Substitutions in a minibinder against an Actinomycetes kinase

The target was a kinase from Actinomycetes: MEERRRRASGQPTVHLLCGLPGAGKTTVARQLEAGLPAVRFSLDEWMLRLYPDLHFASGNYAELAEACKSLMWDTALQILPAGTDVVLDWNQWSRERRAVWAGRAEAAGAAVVVHYVRTPLQTSIERVAARAGRREAGSHRLEEADVRHMAGIFQEPEPSEGLRILS

The starting minibinder was: GIKYYELLGKTIKAESLKDLKWLAAGVFYEYANKHGLDFKEAKAVVDSSDLDEDVKIFAKNFLAINM

Backbone model:
């Protein structure tokens, strides 16, 4: 009772997302942003807006993406103490990545929720193909082969991780 | 054709350069996660490998997005 009341009364939450490409992670992230006092950080959107001519194959992409994530997290550290939630709108693909970001959130005094957006592989492939054909969306352009490789390294979140997982 | 690579104790069977890029990136990502590496440390592991520069760039960019 006391623990639940303390969380409800002011502890902010960091929302992590995981799922295959095209699963609908950004849709969930935008729903959280719209439905909560929350700030959403989208790596894909920031990279596209800041560096519209930058290609994923560029030799400096990694440095710029890392700088964006660093600034996003520094900003989140100012937001969380104000009692506002943070949505990290990029994929937390592996058990280790979820643990690392959860640890950062917990060190900042925040609760953590992992939103697992389930999608069959074929559906993910179809959505990625449709997105590439339209050149829409604030996400990196991917092909069917990319989705298959990502599915091969994806680690489905499990209760043994000790995190709150919502599907 | 199919080519074989040894990376971080794993054998990579790659059917193309694009296939090699993805498989190598996956090996680095799993290695970084298993050993608790941050991005800077993982980047150093990529940079020290014997892979071609375009494969290393792809891997580092993949790690930056996904770590």
């Amino acid at each position: 009772m006391e623990e639940r009341r303390r969380r409800a009364s002011g502890q902010p939450t960091v929302h992590l997302l995981c799922g295959l490409p095209g699963a609908g992670k950004t849709t969930v992230a935008r729903q959280l942003e719209a439905g909560l006092p929350a700030v959403r950080f989208s790596l894909d959107e920031w990279m596209l807006r800041l560096y519209p001519d930058l290609h994923f194959a560029s030799g400096n992409y990694a440095e710029l993406a890392e700088a964006c994530k660093s600034l996003m997290w520094d900003t989140a550290l100012q937001i969380l103490p104000a009692g506002t939630d943070v949505v990290l709108d990029w994929n937390q693909w592996s058990r280790e990545r979820r643990a690392v970001w959860a640890g950062r959130a917990e060190a900042a005094g925040a609760a953590v929720v992992v939103h697992y957006v389930r999608t069959p592989l074929q559906t993910s492939i179809e959505r990625v193909a449709a997105r590439a054909g339209r050149r829409e969306a604030g996400s990196h352009r991917l092909e069917e082969a990319d989705v298959r490789h990502m599915a091969g390294i994806f680690q489905e979140p499990e209760p043994s991780e000790g995190l709150r997982i919502l599907s | 054709g199919i080519k074989y690579y040894e990376l971080l104790g794993k054998t990579i069977k790659a059917e193309s350069l694009k296939d090699l890029k993805w498989l190598a990136a996956g090996v680095f990502y799993e290695y970084a996660n298993k050993h608790g590496l941050d991005f800077k440390e993982a980047k150093a592991v990529v940079d020290s490998s014997d892979l071609d520069e375009d494969v290393k760039i792809f891997a580092k960019n993949f790690l930056a997005i996904n770590m």

All structures and binding outcomes here were predictions, with no experimental measurement behind them.

Design 1. With K18R, in the binder's first helix, the predicted grip on the target tightened. Lys18 had formed salt bridges with the target's Glu143 and Asp146. Arg18 kept them, lay against Glu143 and added a hydrogen bond to the backbone of the target's Arg141. Arginine's broad guanidinium group can reach more partners than lysine's amine, which probably suited this acidic patch. K18R was carried forward.

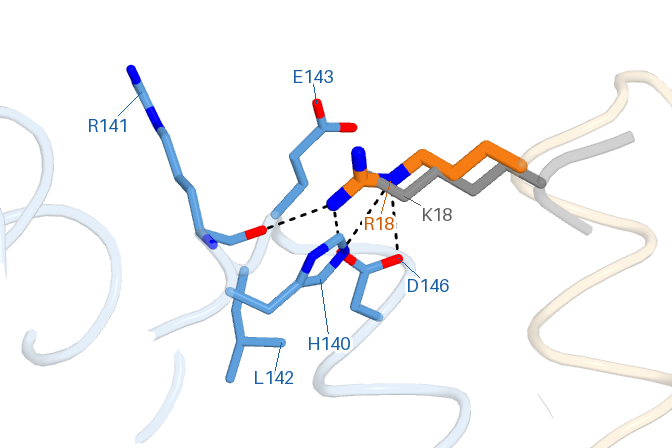
K18R is shown near target residues Arg141, Glu143 and Asp146, with the old side chain gray, the new one orange and the target's residues blue. Only one of the repeated predictions is pictured each time, with dashes for its possible hydrogen bonds; the text counts only contacts that most of the models share.

Design 2. N33Y, further along the first helix, was predicted to leave the running best much the better binder. Asn33 had hydrogen-bonded to the target's Ser94 and Arg97 and rested against its Glu96. The variant could not be placed reliably on the target, so its contacts were unknown. A bulky ring may have been unable to fit where the short amide had bonded.

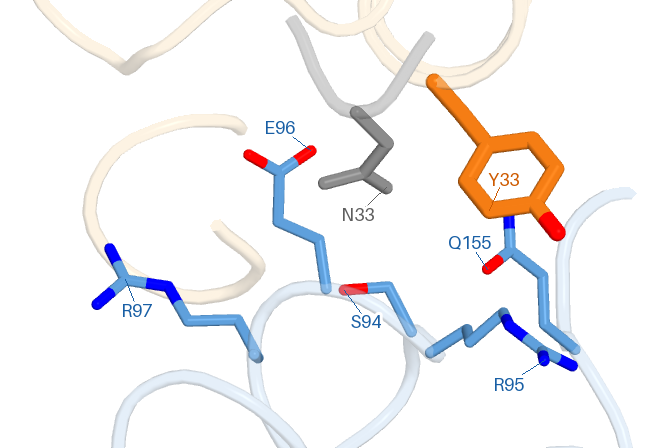
N33Y is shown with target residues Ser94, Glu96 and Arg97.

Design 3. G36H, in the loop after the first helix, gave a binder expected to be tighter than the running best. Gly36 had only grazed the target's Glu96, whereas His36 packed against it and formed a hydrogen bond. The gain plausibly came from putting a hydrogen-bond donor within reach of the carboxylate, where glycine had no side chain to offer. G36H was kept.

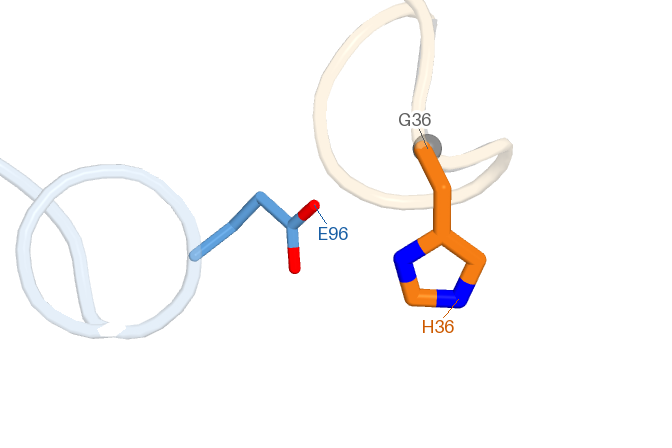
G36H is shown with the target's Glu96.

Design 4. D19A, in the first helix, was evaluated for its effect on binding, and the prediction was strongly unfavorable. Asp19 had hydrogen-bonded to the target's His149 in the starting design but had no consistent contact in the running best, and the variant found no dependable binding position. The contacts did not explain so large a loss.

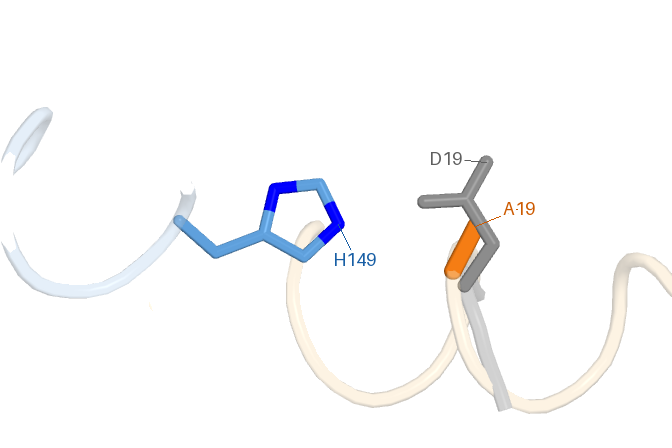
D19A is shown with the target's His149, the variant overlaid on the earlier design's pose.

Design 5. With A64D, in the third helix, the modelled grip loosened greatly. Ala64 had sat against the target's Ala62, its backbone hydrogen-bonded to the target's Lys69. No trustworthy arrangement emerged for the variant. Despite the nearby lysine, pressing a carboxylate against a methyl group may have cost the aspartate its surrounding water for little return.

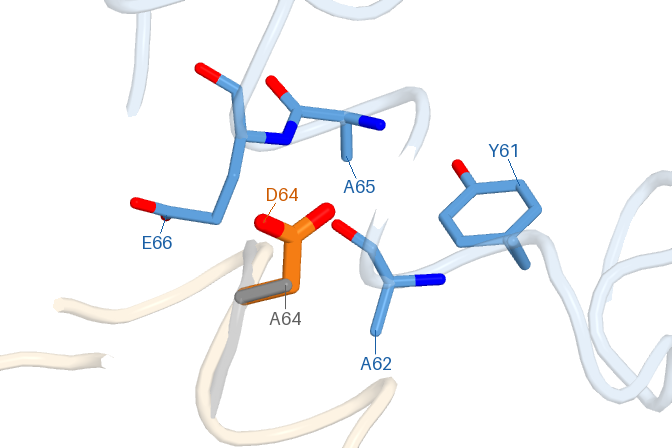
A64D is overlaid on the earlier pose beside target residues Ala62, Ala65 and Glu66.

Design 6. Adopting I57F, also in the third helix, would have meant a far weaker predicted binder than the running best. Ile57 had lain against the target's Gly59, and with phenylalanine the binder's placement became uncertain. Glycine lets a partner come close to the backbone, so there may have been too little room for a rigid aromatic ring.

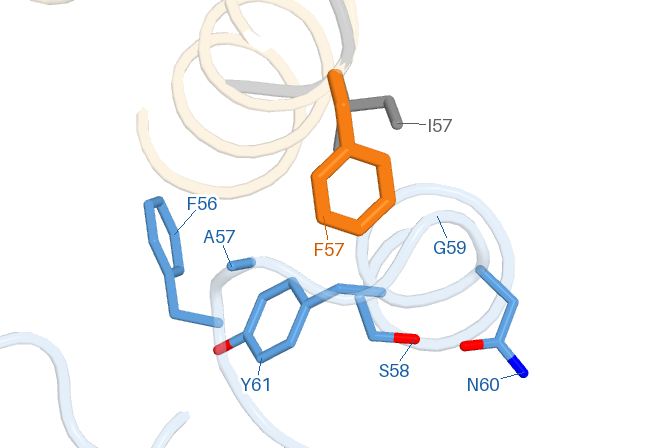
I57F is overlaid on the earlier pose beside the target's Phe56 through Tyr61.

Design 7. M67Q, at the binder's C-terminus, was computed to bind far more loosely than the running best. Like Met67, Gln67 packed against the target's Arg97 and made a backbone hydrogen bond to its Trp101, and it added another to Arg97. The binder's Phe39 also gained contact with the target's Ala62. However, the binder lost hydrogen bonds from Asn33 to the target's Arg97 and from the Ile65 backbone to the target's Lys69. These losses may have mattered, as may an amide's poorer match to the nonpolar stretch of an arginine side chain.

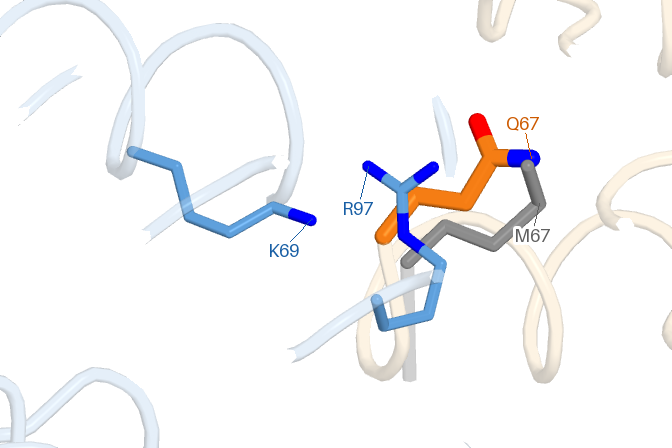
M67Q is shown with target residues Lys69 and Arg97.

Design 8. For F62K, in the third helix, the predicted effect on binding was highly unfavorable. Phe62 had packed against the target's Ile153, while Lys62 lay against the target's Phe56 instead. Giving up the ring's contact and bringing a charge among hydrophobic side chains probably accounted for the loss.

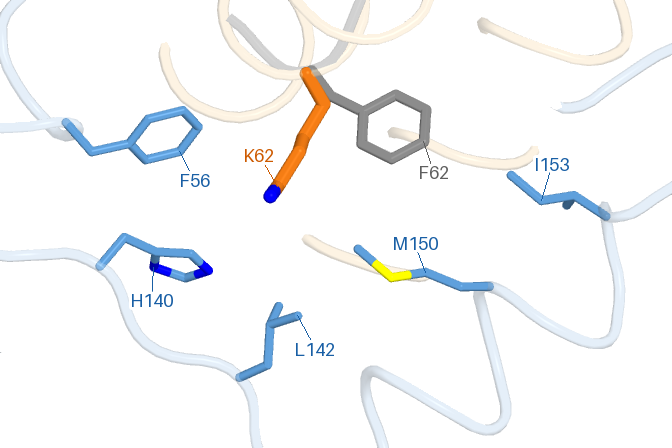
F62K is shown with target residues Phe56, Met150 and Ile153.

Design 9. N61I, in the same helix, sharply loosened the predicted grip. Asn61 had hydrogen-bonded to the target's backbone at Phe56, Ser58 and Ala62 while touching the target's Phe56 and Tyr61. The variant had no well-defined position on the kinase. Isoleucine is similar in size to asparagine, but its side chain cannot form hydrogen bonds, which suggested that the amide had served as an anchor.

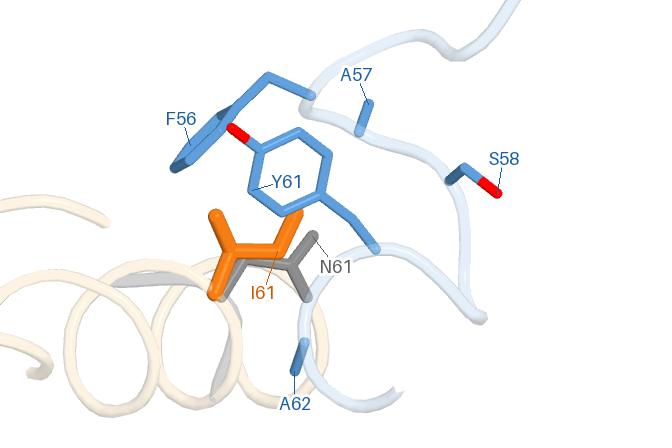
N61I is overlaid on the earlier pose with target residues Phe56, Ser58, Tyr61 and Ala62.

Design 10. I57A left the running best as the better predicted binder. Where Ile57 had covered the target's Gly59, the new alanine merely brushed the target's Ala57. Taken with the larger loss from I57F, this suggested a need for a close fit, with alanine too short and phenylalanine too bulky.

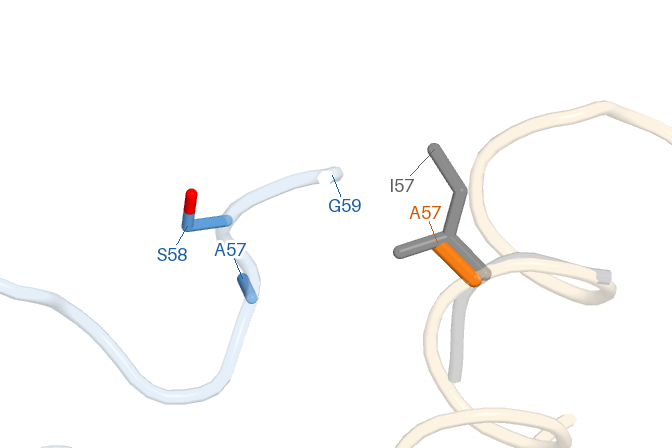
I57A is shown with target residues Ala57, Ser58 and Gly59.

Design 11. N33L yielded a binder expected to be much looser than the running best. Leucine's side chain could not reproduce the hydrogen bonds from Asn33 to the target's Ser94 and Arg97, and the modelled complex was unreliable. Since leucine is much nearer asparagine's size than tyrosine is, loss of the amide explained both substitutions better than bulk alone.

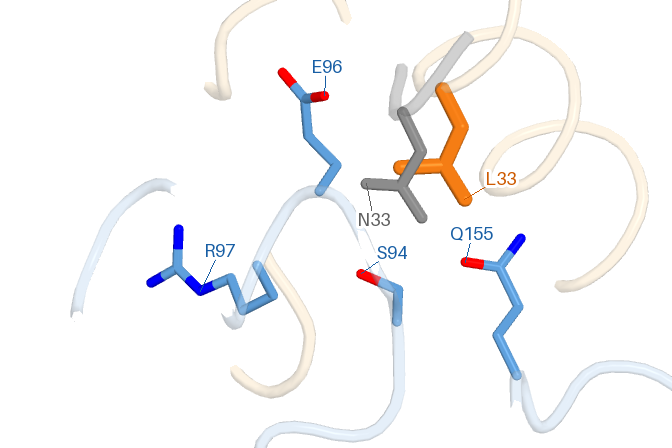
N33L is shown with target residues Ser94, Glu96 and Arg97.

Design 12. M67F was assessed for its effect on binding, and the prediction was favorable. Phe67 kept methionine's packing against the target's Arg97 and its backbone hydrogen bond to the target's Trp101, so no new partner explained the gain. A flat, largely nonpolar ring may have covered the arginine better than flexible methionine or polar glutamine. M67F joined K18R and G36H in the running best.

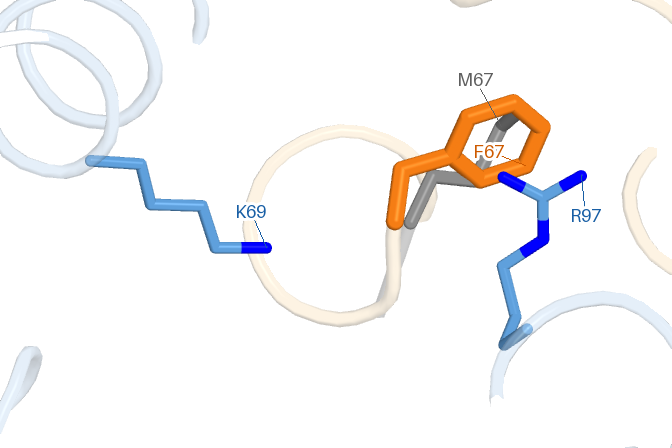
M67F is shown with target residues Lys69 and Arg97.

Design 13. With F62W, the computed grip neither tightened nor loosened appreciably. Trp62 retained phenylalanine's contact with the target's Ile153 and also reached its Trp93, while the binder's Tyr29 lost a hydrogen bond to the backbone of the target's Ser94. Gain and loss may have cancelled. The site tolerated a larger aromatic far better than it had lysine, but the running best stayed unchanged.

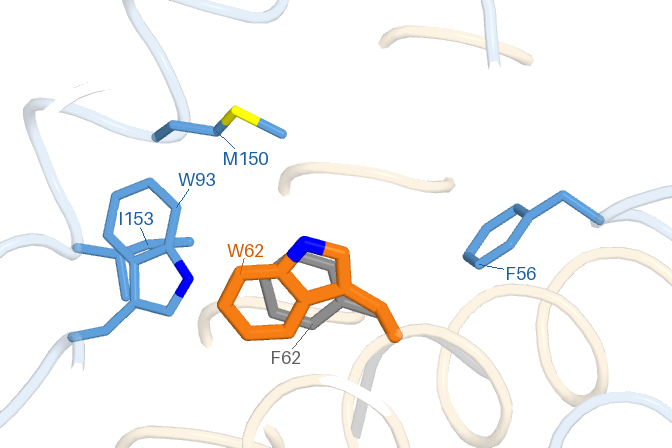
F62W is shown with target residues Phe56, Trp93, Met150 and Ile153.

Design 14. With L23N, K40S and F62W made together, the running best was outperformed in predicted binding. In the first helix, Asn23 only skimmed the target's His149, as Leu23 had. In the second, neither Lys40 nor Ser40 made lasting contact with the target. Trp62 again added the target's Trp93 to its contact with Ile153. Elsewhere, the binder's Phe39 gained packing against the target's Ala62, the binder's Tyr29 and Asn33 lost hydrogen bonds to the target's Ser94 (to its backbone, for Tyr29), and the binder's Glu30 parted from the target's Ile153. These contacts gave no clear reason for the improvement. F62W alone had been neutral and the others were never tried separately, so none could take individual credit. All three were carried forward.

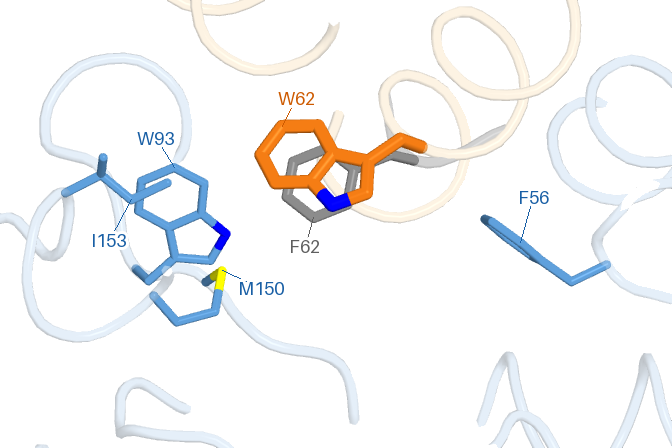
F62W, from the combined design, is shown with target residues Phe56, Trp93, Met150 and Ile153.

Design 15. K60R, in the third helix, gave a binder predicted to be on par with the running best. Lys60 had made glancing contact with the target's Ala62, and Arg60 only grazed that residue and the target's Gly59. Unlike the same exchange at binder position 18, this one engaged no acidic partner, which may be why it mattered little. It was not kept.

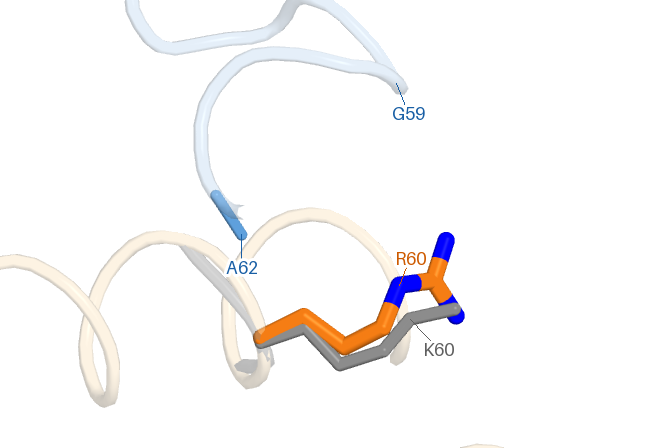
K60R is shown with target residues Gly59 and Ala62.

Design 16. For N61Y, the computed verdict on binding was strongly unfavorable. Asn61 had still been bonded to the target's backbone at Phe56, Ser58 and Ala62, whereas the variant could not be positioned with any certainty. Tyrosine can hydrogen-bond, but its hydroxyl sits at the far end of a large ring. Like isoleucine, it probably could not stand in for a compact amide that both donates and accepts.

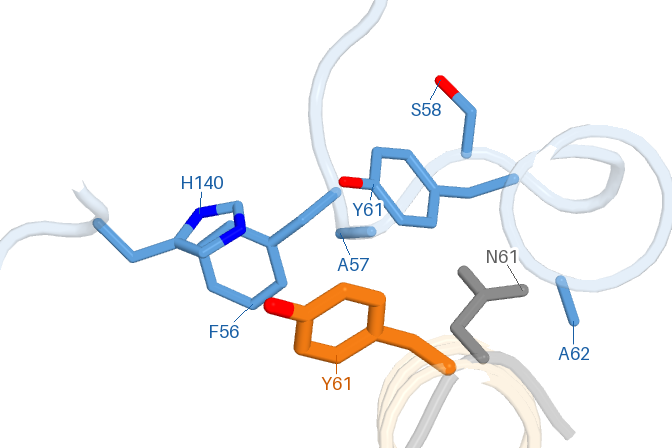
N61Y is overlaid on the earlier pose with target residues Phe56, Ser58, Tyr61 and Ala62.

Design 17. With A64V, the predicted grip loosened. Val64 preserved alanine's contacts with the target's Ala62 and Lys69 and also touched its Ala65 and Glu66. The binder's Asp19 and Asn23 gained hydrogen bonds to the target's His149, and the binder's Tyr29 met the target's Ile153, but the backbone of the binder's Ile65 lost its bond to Lys69. Valine's branching may have nudged the helix end out of place, outweighing the added contacts. The loss was milder than with aspartate, and Ala64 stayed.

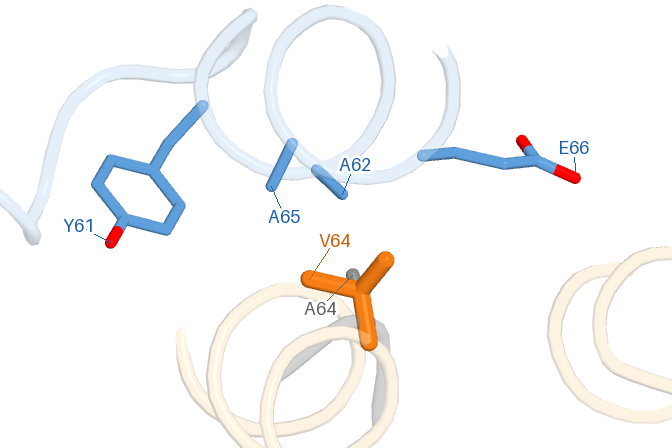
A64V is shown with target residues Tyr61, Ala62, Ala65 and Glu66.

The best design overall was design 14, which carried K18R, L23N, G36H, K40S, F62W and M67F. It was predicted to bind far better than the starting design, through a confidently modelled interface.

Its sequence was: GIKYYELLGKTIKAESLRDLKWNAAGVFYEYANKHHLDFSEAKAVVDSSDLDEDVKIFAKNWLAINF

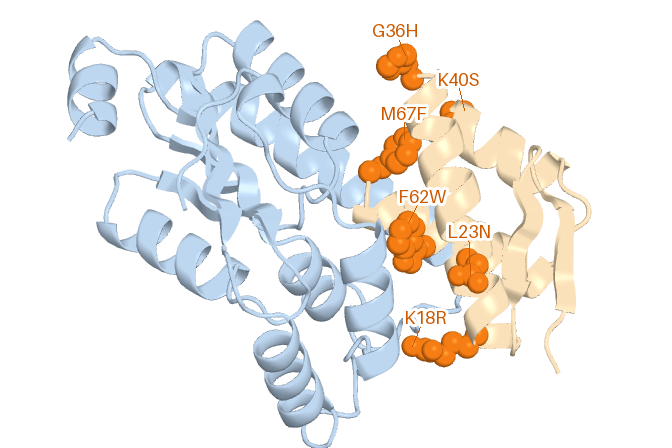
The whole final complex is shown with the target pale blue, the binder pale orange and the side chains that differ from the start as orange spheres.

Along the binder's first helix and the following loop, the predictions favored well-matched polar side chains: arginine at 18 for the target's Glu143 and Asp146, asparagine at 33 for its Arg97, and histidine at 36 for its Glu96. Toward the binder's C-terminus, they favored asparagine at 61 to bond with the target's backbone, medium-sized isoleucine at 57 against its Gly59, and small alanine at 64 against its Ala62. Aromatic rings suited binder position 62, beside the target's Trp93 and Ile153, and position 67, against its Arg97. The binder's Trp22, Tyr29, Phe39, Phe58, Ile65 and Asn66 completed the interface, although their preferences went untested.

The predictions disfavored replacing the binder's amides at 33 and 61 with aliphatic or aromatic groups, enlarging or shrinking residue 57, adding bulk or charge at 64, and placing lysine at 62 or glutamine at 67. They also favored keeping Asp19 over alanine, even though it lacked a steady partner on the target.